Changes to a minibinder against a cyanobacterial FkbM methyltransferase domain protein

The binder covered a largely nonpolar surface formed by the N-terminal helices of the target, a methyltransferase FkbM domain-containing protein from Cyanophyceae, together with parts of another helix and nearby loops. All structures and binding outcomes here were computed, and none was checked by experiment.

Target sequence: MVAMATKELVRKILPPSIVIHLMAAMNCYSGEPELKLLKFLVEPTKNSIDIGANKGVYTHFLSQLSRHVFAYEPNPELAKFLVQAVRSNVSVYPIALSDTEGQAILSIPIVDNFVYDQLGTLENNPAPVEPTRSETYKVPLERLDDRGHTNVGFIKIDVEGHEEAVIDGAIDLLTRQHPNLVIEIEQKHHPNKDISEIFSKILALGYEGFFLLDNKLRSLNEFSPEKHQDLRNYRGLSSLGKTYVCNFIFKPKLA

Starting binder, 94 residues: EDKREVFREIKRRFDNLYFSDDDEEENEENLYYLVKLLKERIRKLKDDGLGDFLKKYGFDIEEFEKNEDDPEYLFRSFPKLVLLILIELKEELQ

The predicted pose of the binder on its target:
């Protein structure tokens, strides 16, 4: 077979620098209202860190608002995309951040297409199909505190269940530099613990917490997983009714 | 609103097409539906009287209307269709 695969063809004609702009704009317009808050959370003379940079949505906006951005993305394919996509004030590291150093196994879920596409595209709101296998990668594991970052004013954390380990590896930075934080935390990624334990750890570092609901910033003490992370309110890809809250904002308590 | 949902579906199809480790059949399906959504977006912009917006960014509506079912035209035009969506989104976000 000599025909170019569809994915290769699309990637050839749409360079990463265009794609990151598109992904960022689409997420801001239709997905993550917290992106509009970044201009109030980021100081232009300070550096920002994007932990779990993924496809670069936060990295893109942070690069417009920060002196420099340090993006951590352990998936090597996404890190390669980011290197090719980002502005010159961004450094990309294919490193998993945690509470220790070494190497980690990164699992990337693979969704079989036997049912989801054939049935999901014909029906309203089917739940996402669970992955049937995973690809694994061996990646460097490091602590954020060992990276030597200075002048840090903002950190985004989105590591799908590894938030506590990232925080444990960043205690020195958080307590000395006091960056504003946006952390994506979902109870579904923590089957064996109440995510309030993660909130308590961050608050004990001298932070106060907030979340965005109905375009209003709410105190974290108003948060309830039963009310605000009920998956029935999400209802898959076409949920339009109820708000599902997964991004939390932490600001240092300053006298 | 309908517009936000259209862009969510465009995002989903584009995201799967560009980033996911799907098989070739699924990639072809995502491209088919993405192109369909982009064409519908262009028709809506024309019907809403925004033809001058399209021309401003180098899009030939008459050529599109004559050739919108031609696979070679769609292949050549795909990057421009994507760029038009990006421009529209940036103007909505201002």
């Amino acid at each position: 077979m000599v025909a170019m695969a569809t994915k290769e063809l699309v990637r050839k004609i749409l360079p990463p620098s265009i794609v990151i702009h598109l992904m960022a704009a689409m997420n801001c317009y239709s997905g993550e209202p917290e992106l509009k808050l970044l201009k109030f959370l980021v100081e232009p003379t300070k550096n920002s860190i994007d932990i779990g940079a993924n496809k670069g949505v936060y990295t893109h906006f942070l690069s417009q608002l920060s002196r420099h951005v340090f993006a951590y993305e352990p998936n090597p394919e996404l890190a390669k995309f980011l290197v090719q996509a980002v502005r010159s004030n961004v450094s990309v590291y294919p490193i998993a951040l945690s509470d220790t150093e070494g190497q980690a196994i990164l699992s990337i879920p693979i969704v079989d297409n036997f049912v989801y596409d054939q049935l999901g595209t014909l029906e309203n709101n089917p739940a996402p199909v669970e992955p049937t296998r995973s690809e694994t990668y061996k990646v460097p594991l490091e602590r954020l505190d060992d990276r030597g970052h200075t002048n840090v004013g903002f950190i985004k954390i989105d590591v799908e269940g590894h938030e506590e380990a990232v925080i444990d590896g960043a205690i020195d930075l958080l307590t000395r530099q006091h960056p504003n934080l946006v952390i994506e935390i979902e109870q579904k990624h923590h089957p064996n613990k109440d995510i309030s334990e993660i909130f308590s750890k961050i608050l004990a570092l001298g932070y106060e917490g907030f979340f965005l609901l109905d375009n209003k910033l709410r105190s974290l003490n108003e948060f309830s997983p039963e009310k605000h992370q009920d998956l029935r309110n999400y209802r898959g890809l076409s949920s339009l009714g109820k708000t599902y809250v997964c991004n939390f904002i932490f600001k240092p308590k300053l006298a | 609103e309908d517009k936000r949902e259209v862009f969510r579906e465009i995002k989903r199809r584009f995201d799967n097409l560009y980033f996911s480790d799907d098989d070739e059949e699924e990639n072809e399906e995502n491209l088919y539906y993405l192109v369909k959504l982009l064409k519908e977006r262009i028709r809506k912009l024309k019907d809403d009287g925004l033809g001058d917006f399209l021309k401003k960014y180098g899009f030939d509506i008459e050529e599109f209307e004559k050739n919108e079912d031609d696979p070679e035209y769609l292949f050549r035009s795909f990057p421009k269709l994507v760029l038009l969506i990006l421009i529209e989104l940036k103007e909505e976000l201002q």

The binder met this surface mainly through helices 1, 2 and 5. Each step applied changes to the working design, meaning the best binder so far.

Step 1. The Arg4→Ile/Glu29→Arg variant, modelled with the target, was seemingly no different as a binder and was not kept. Binder Arg4 had rested against target Tyr29, whereas Ile4 found no steady partner, and binder position 29 had none before or after. The pose shifted and binder Phe7 reached target Met26 and Ser30, perhaps offsetting the loss.

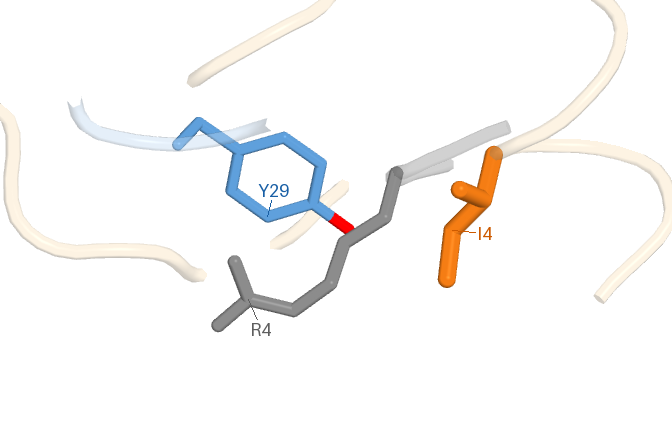
Arg4→Ile beside target Tyr29, with the old side chain gray, the new one orange and the target residue blue. Each close-up shows one of several predicted models, with close polar atoms joined by dashes; the text follows the consensus of the predictions, so the two can differ.

Step 2. Lys11→Ile/Phe19→Ile/Glu92→Tyr was predicted to compromise affinity severely. The variant could not be placed reliably, so its contacts were unknown. Binder Phe19 had nestled among target Val19, Met23, Lys55, Leu78 and Phe81. A smaller, branched isoleucine may have filled that site poorly, although the other two changes also altered interface residues.

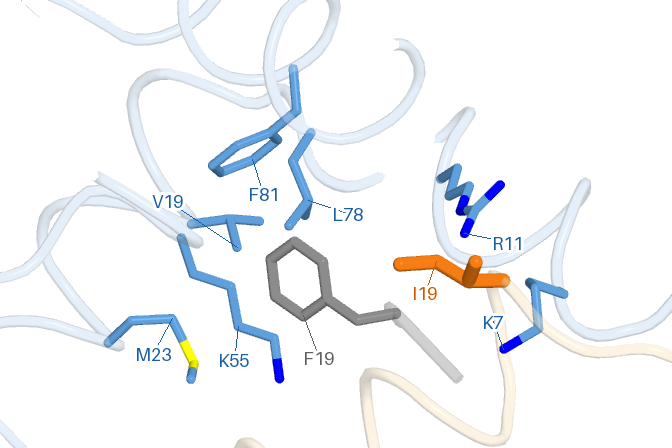
Phe19→Ile, laid onto the earlier pose, near target Val19, Met23, Leu78 and Phe81.

Step 3. For Tyr18→Val/Val35→Ile/Lys90→Ala, the computed effect on binding was strongly unfavorable. Binder Tyr18 had touched target Val10, Arg11, Val19 and Phe81 and hydrogen-bonded to Arg11 and the Leu14 backbone. In a shifted pose, valine retained only target Val19. The other two positions had made little or no contact, making the lost tyrosine the likeliest cause.

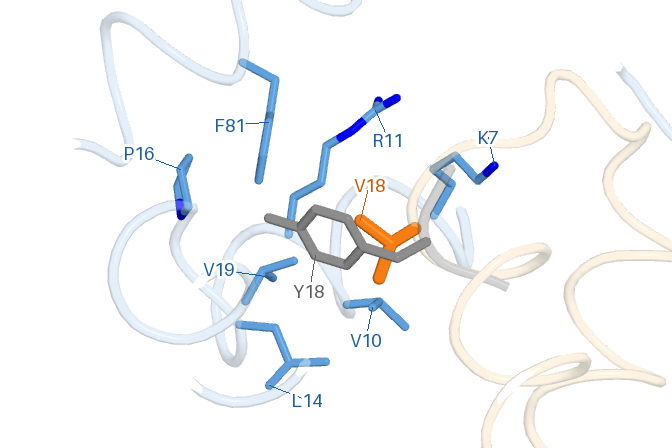
Tyr18→Val among target Val10, Arg11, Leu14, Val19 and Phe81.

Step 4. With Phe14→Met/Leu93→Tyr in the binder, predicted binding went down. Binder Phe14 had lain across target Leu14, Val19, Leu22 and Met23, but methionine reached only the leucines. Binder Tyr93 kept its predecessor's contacts with target Ala25 and Cys28 and lost Tyr29. Thinner nonpolar packing at either site could have been responsible.

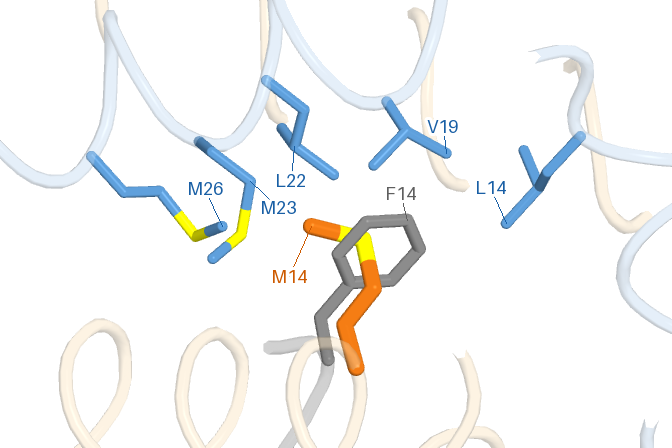
Phe14→Met facing target Leu14, Val19, Leu22, Met23 and Met26.

Step 5. Phe7→Leu/Phe14→Asp amounted to a large predicted setback, with no dependable model of the complex. Binder Phe7 had leaned on target Tyr29, so both changes removed rings from the interface. Aspartate would also have brought a charge into a nonpolar patch, where shedding its water was probably costly.

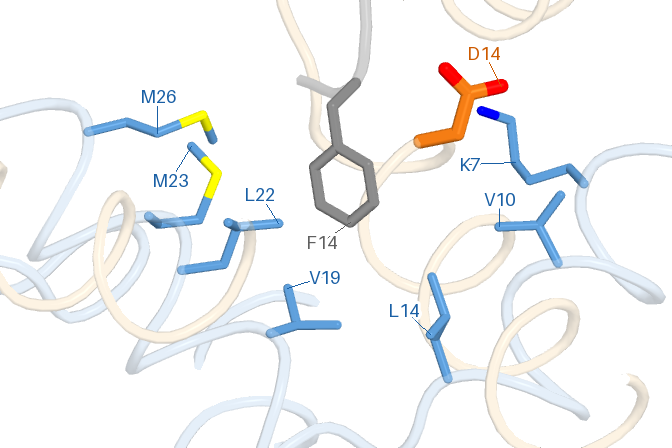
Phe14→Asp, overlaid on the earlier pose, near target Leu14, Val19, Leu22 and Met23.

Step 6. The modelled Arg8→Glu/Arg12→Lys/Tyr18→Ala variant appeared to be a far weaker binder, and its placement was uncertain. Binder Arg8 had hydrogen-bonded to the backbone of target Ser30, a donor role glutamate could not fill, while binder Arg12 had no steady partner. Removing the Tyr18 ring probably hurt as well, as in step 3.

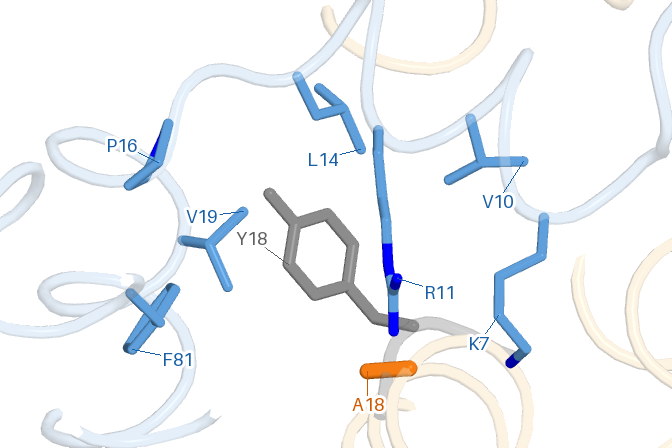
Tyr18→Ala, laid onto the earlier pose, near target Val10, Arg11, Val19 and Phe81.

Step 7. Arg4→Met/Phe19→Ser sharply compromised predicted affinity and left no trustworthy pose. The binder had tolerated losing Arg4 in step 1, so suspicion fell on serine, which seemed too small and polar to replace a ring against target Leu78 and Phe81.

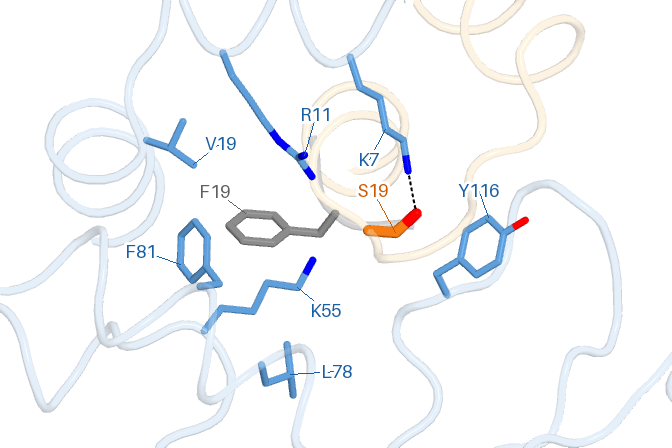
Phe19→Ser with target Val19, Lys55, Leu78, Phe81 and Tyr116.

Step 8. The effect of Phe14→Gln/Ile85→Leu was computed to be very unfavorable for binding, and the new contacts could not be established. Binder Ile85 had only grazed target Leu22. The likelier problem was glutamine, which, though uncharged, offered a polar amide to the hydrophobic patch beneath binder Phe14.

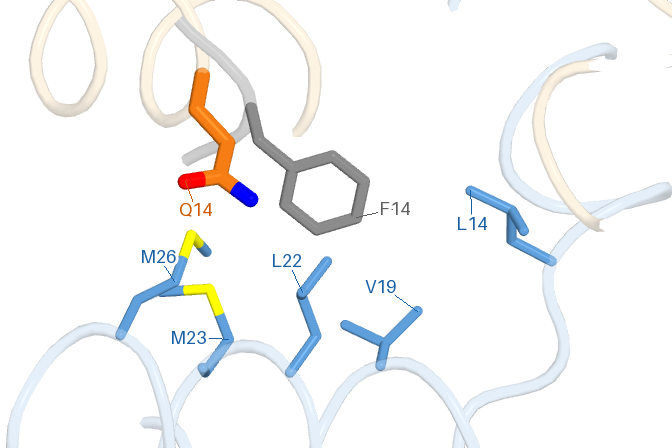
Phe14→Gln, superimposed on the earlier pose, facing target Leu14, Val19, Leu22 and Met23.

Step 9. When Phe7→Val/Phe14→Met/Phe19→Glu was made, expected binding fell steeply and no convincing pose emerged. Helix 1 lost three aromatic side chains at once, so the damage could not be apportioned. Any attraction between the new glutamate and target Lys55 apparently failed to make up for them.

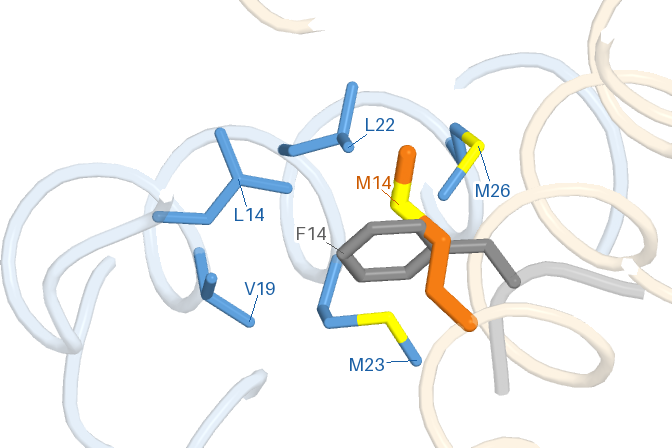
Phe14→Met, laid onto the earlier pose, beside target Leu14, Val19, Leu22 and Met23.

Step 10. Leu17→Met/Glu28→Lys was, in sum, a predicted setback. Methionine still touched target Val10, and binder position 28 still just brushed target Thr6. However, the pose moved, and the backbone of binder residues 16 and 17 lost its hydrogen bonds to target Lys7. A new salt bridge from binder Asp21 to that lysine seemingly did not compensate.

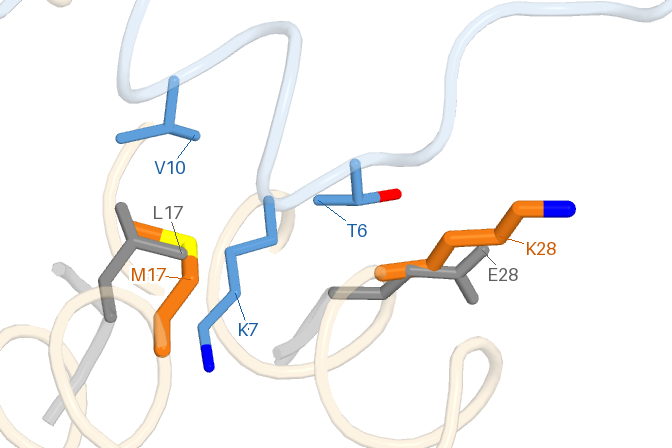
Leu17→Met/Glu28→Lys near target Thr6, Lys7 and Val10.

Step 11. The Phe14→Leu/Leu17→Ile/Phe78→Tyr variant looked like a much weaker binder when modelled, with no reliable placement. Binder Phe78 had rested on target Ile13 and Leu14, and binder Leu17 on target Val10. All three changes were fairly conservative, suggesting that this surface needed a matching shape as well as hydrophobicity. The starting sequence remained the working design.

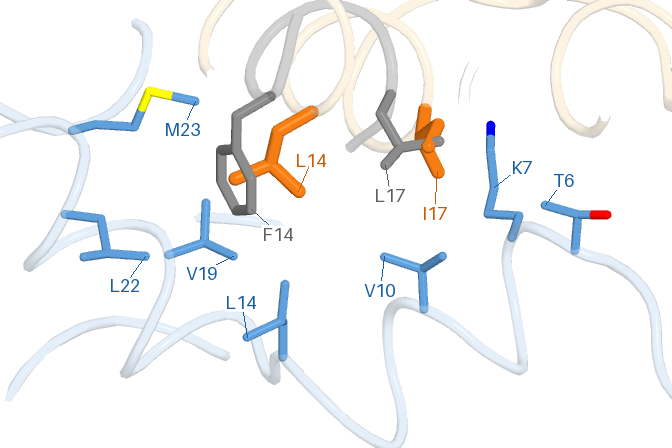
Phe14→Leu/Leu17→Ile, overlaid on the earlier pose, near target Lys7, Val10, Leu14 and Val19.

Step 12. Lys11→Tyr/Leu86→Ile was predicted to boost affinity and became the working design. Binder Lys11 had lain against target Met26 and Asn27. Tyrosine kept Met26, added Met23 and hydrogen-bonded to Asn27, its ring and hydroxyl plausibly suiting methionines bordered by an amide. Binder Ile86 touched target His21 and Leu22 just as leucine had. The contacts thus pointed toward Tyr11, although it was never tested alone.

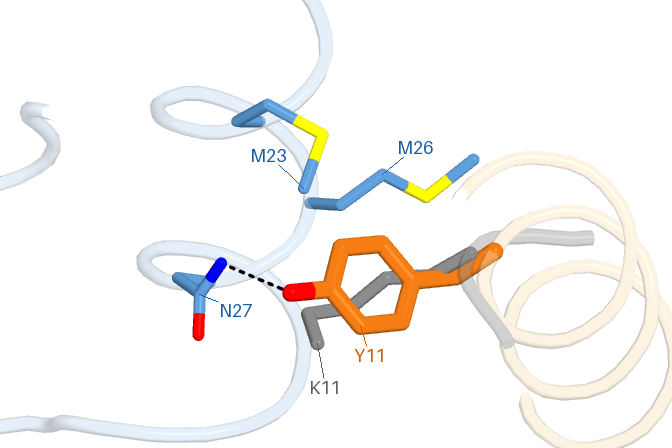
Lys11→Tyr beside target Met23, Met26 and Asn27.

Step 13. For Asp22→Asn/Phe75→Tyr/Val82→Ile, the computed effect on binding was favorable, and all three changes joined the working design. Binder Tyr75 stayed on target Leu9 and Ile13, and binder Ile82 on target Leu14. Unlike the aspartate, binder Asn22 skimmed target Lys7, Val111, Asp112 and Phe114. Elsewhere, binder Lys90 gained a hydrogen bond to target His21, while binder residues 16 and 17 lost theirs to target Lys7. Less negative charge near target Asp112 or fuller packing may have helped, but the contacts gave no clear explanation.

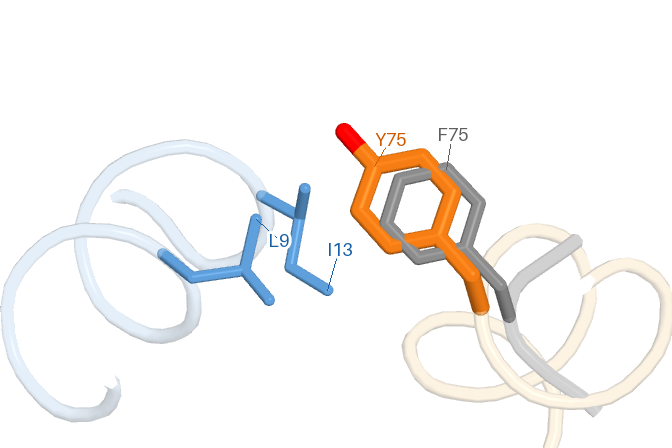
Phe75→Tyr against target Leu9 and Ile13.

Step 14. With Ser77→Asn/Ile82→Met/Lys90→Gly, predicted binding dropped, and the variant was set aside. Binder position 82 traded target Leu14 for Leu22, and glycine gave up the hydrogen bond to target His21. Either could have mattered, as could glycine's tendency to loosen a helix. Binder position 77 made no steady contact in either form.

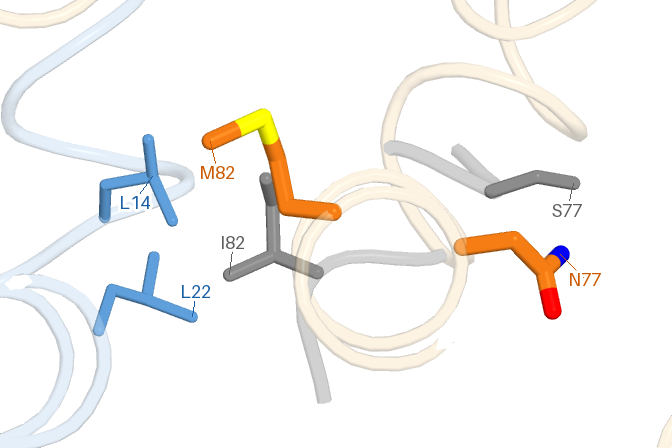
Ile82→Met/Ser77→Asn with target Leu14 and Leu22.

Step 15. Asn27→Ala/Glu28→Lys/Tyr57→His came out as neutral in the prediction and was not carried forward. Alanine preserved the asparagine's contact with target Thr6, binder position 28 remained marginal, and binder position 57 stayed off the interface. Tolerance of Glu28→Lys here hinted that Leu17→Met had caused the loss in step 10, though the backgrounds differed.

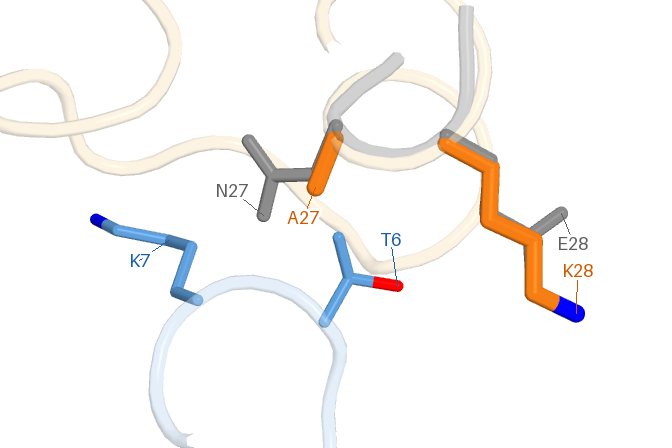
Asn27→Ala/Glu28→Lys near target Thr6 and Lys7.

Step 16. The Tyr18→Ala/Glu24→Asp variant, modelled in the complex, seemed a far weaker binder. The pose shifted, and alanine held only target Val19, echoing step 3. Binder Glu24 had hydrogen-bonded to the side chain and backbone of target Thr6. The shorter aspartate still touched Thr6 but lost those bonds and the contact with target Ala5, so both changes may have contributed.

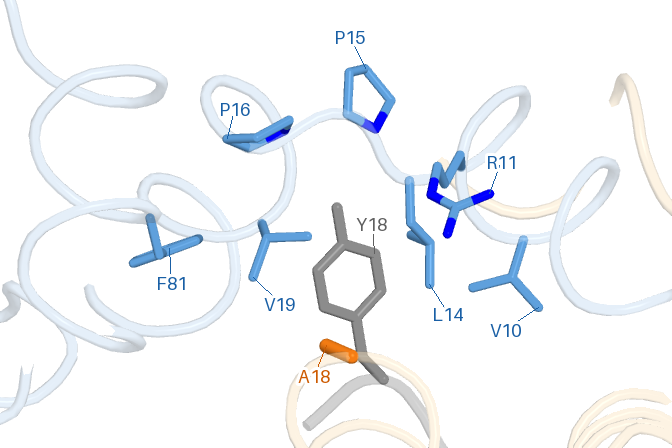
Tyr18→Ala among target Val10, Arg11, Leu14, Val19 and Phe81.

The best design overall was that of step 13, carrying Lys11→Tyr/Asp22→Asn/Phe75→Tyr/Val82→Ile/Leu86→Ile. It was predicted to bind far better than the start, with a confidently modelled interface.

Final binder: EDKREVFREIYRRFDNLYFSDNDEEENEENLYYLVKLLKERIRKLKDDGLGDFLKKYGFDIEEFEKNEDDPEYLYRSFPKLILLIIIELKEELQ

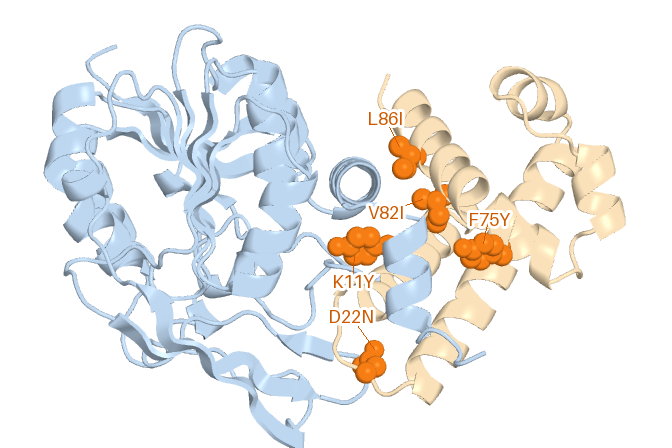
The final complex, with the target pale blue, the binder pale orange and side chains that differ from the start as orange spheres.

Taken together, the predictions favored an aromatic core on binder helix 1: Phe14 across target Leu14, Val19, Leu22 and Met23, Tyr18 combining packing with hydrogen bonds around target Arg11, and Phe19 against target Leu78 and Phe81. Every variant that replaced one of these fared worse, whether the substitute was aliphatic, polar or charged, although each also carried other changes.

Around that core, the predictions favored binder Tyr11 where the target's methionines met Asn27, and a helix 5 face with Tyr75 and Phe78 over target Ile13, Ile82 on target Leu14 and Ile86 on target Leu22. At the edges, the favored design kept binder Leu17 on target Val10, with binder Glu24 and Lys90 long enough to hydrogen-bond to target Thr6 and His21, respectively. Variants with methionine at binder position 17 or 82, or glycine at 90, were disfavored. Above all, the predictions argued against trading the rings at binder positions 14, 18 and 19 for smaller or more polar side chains.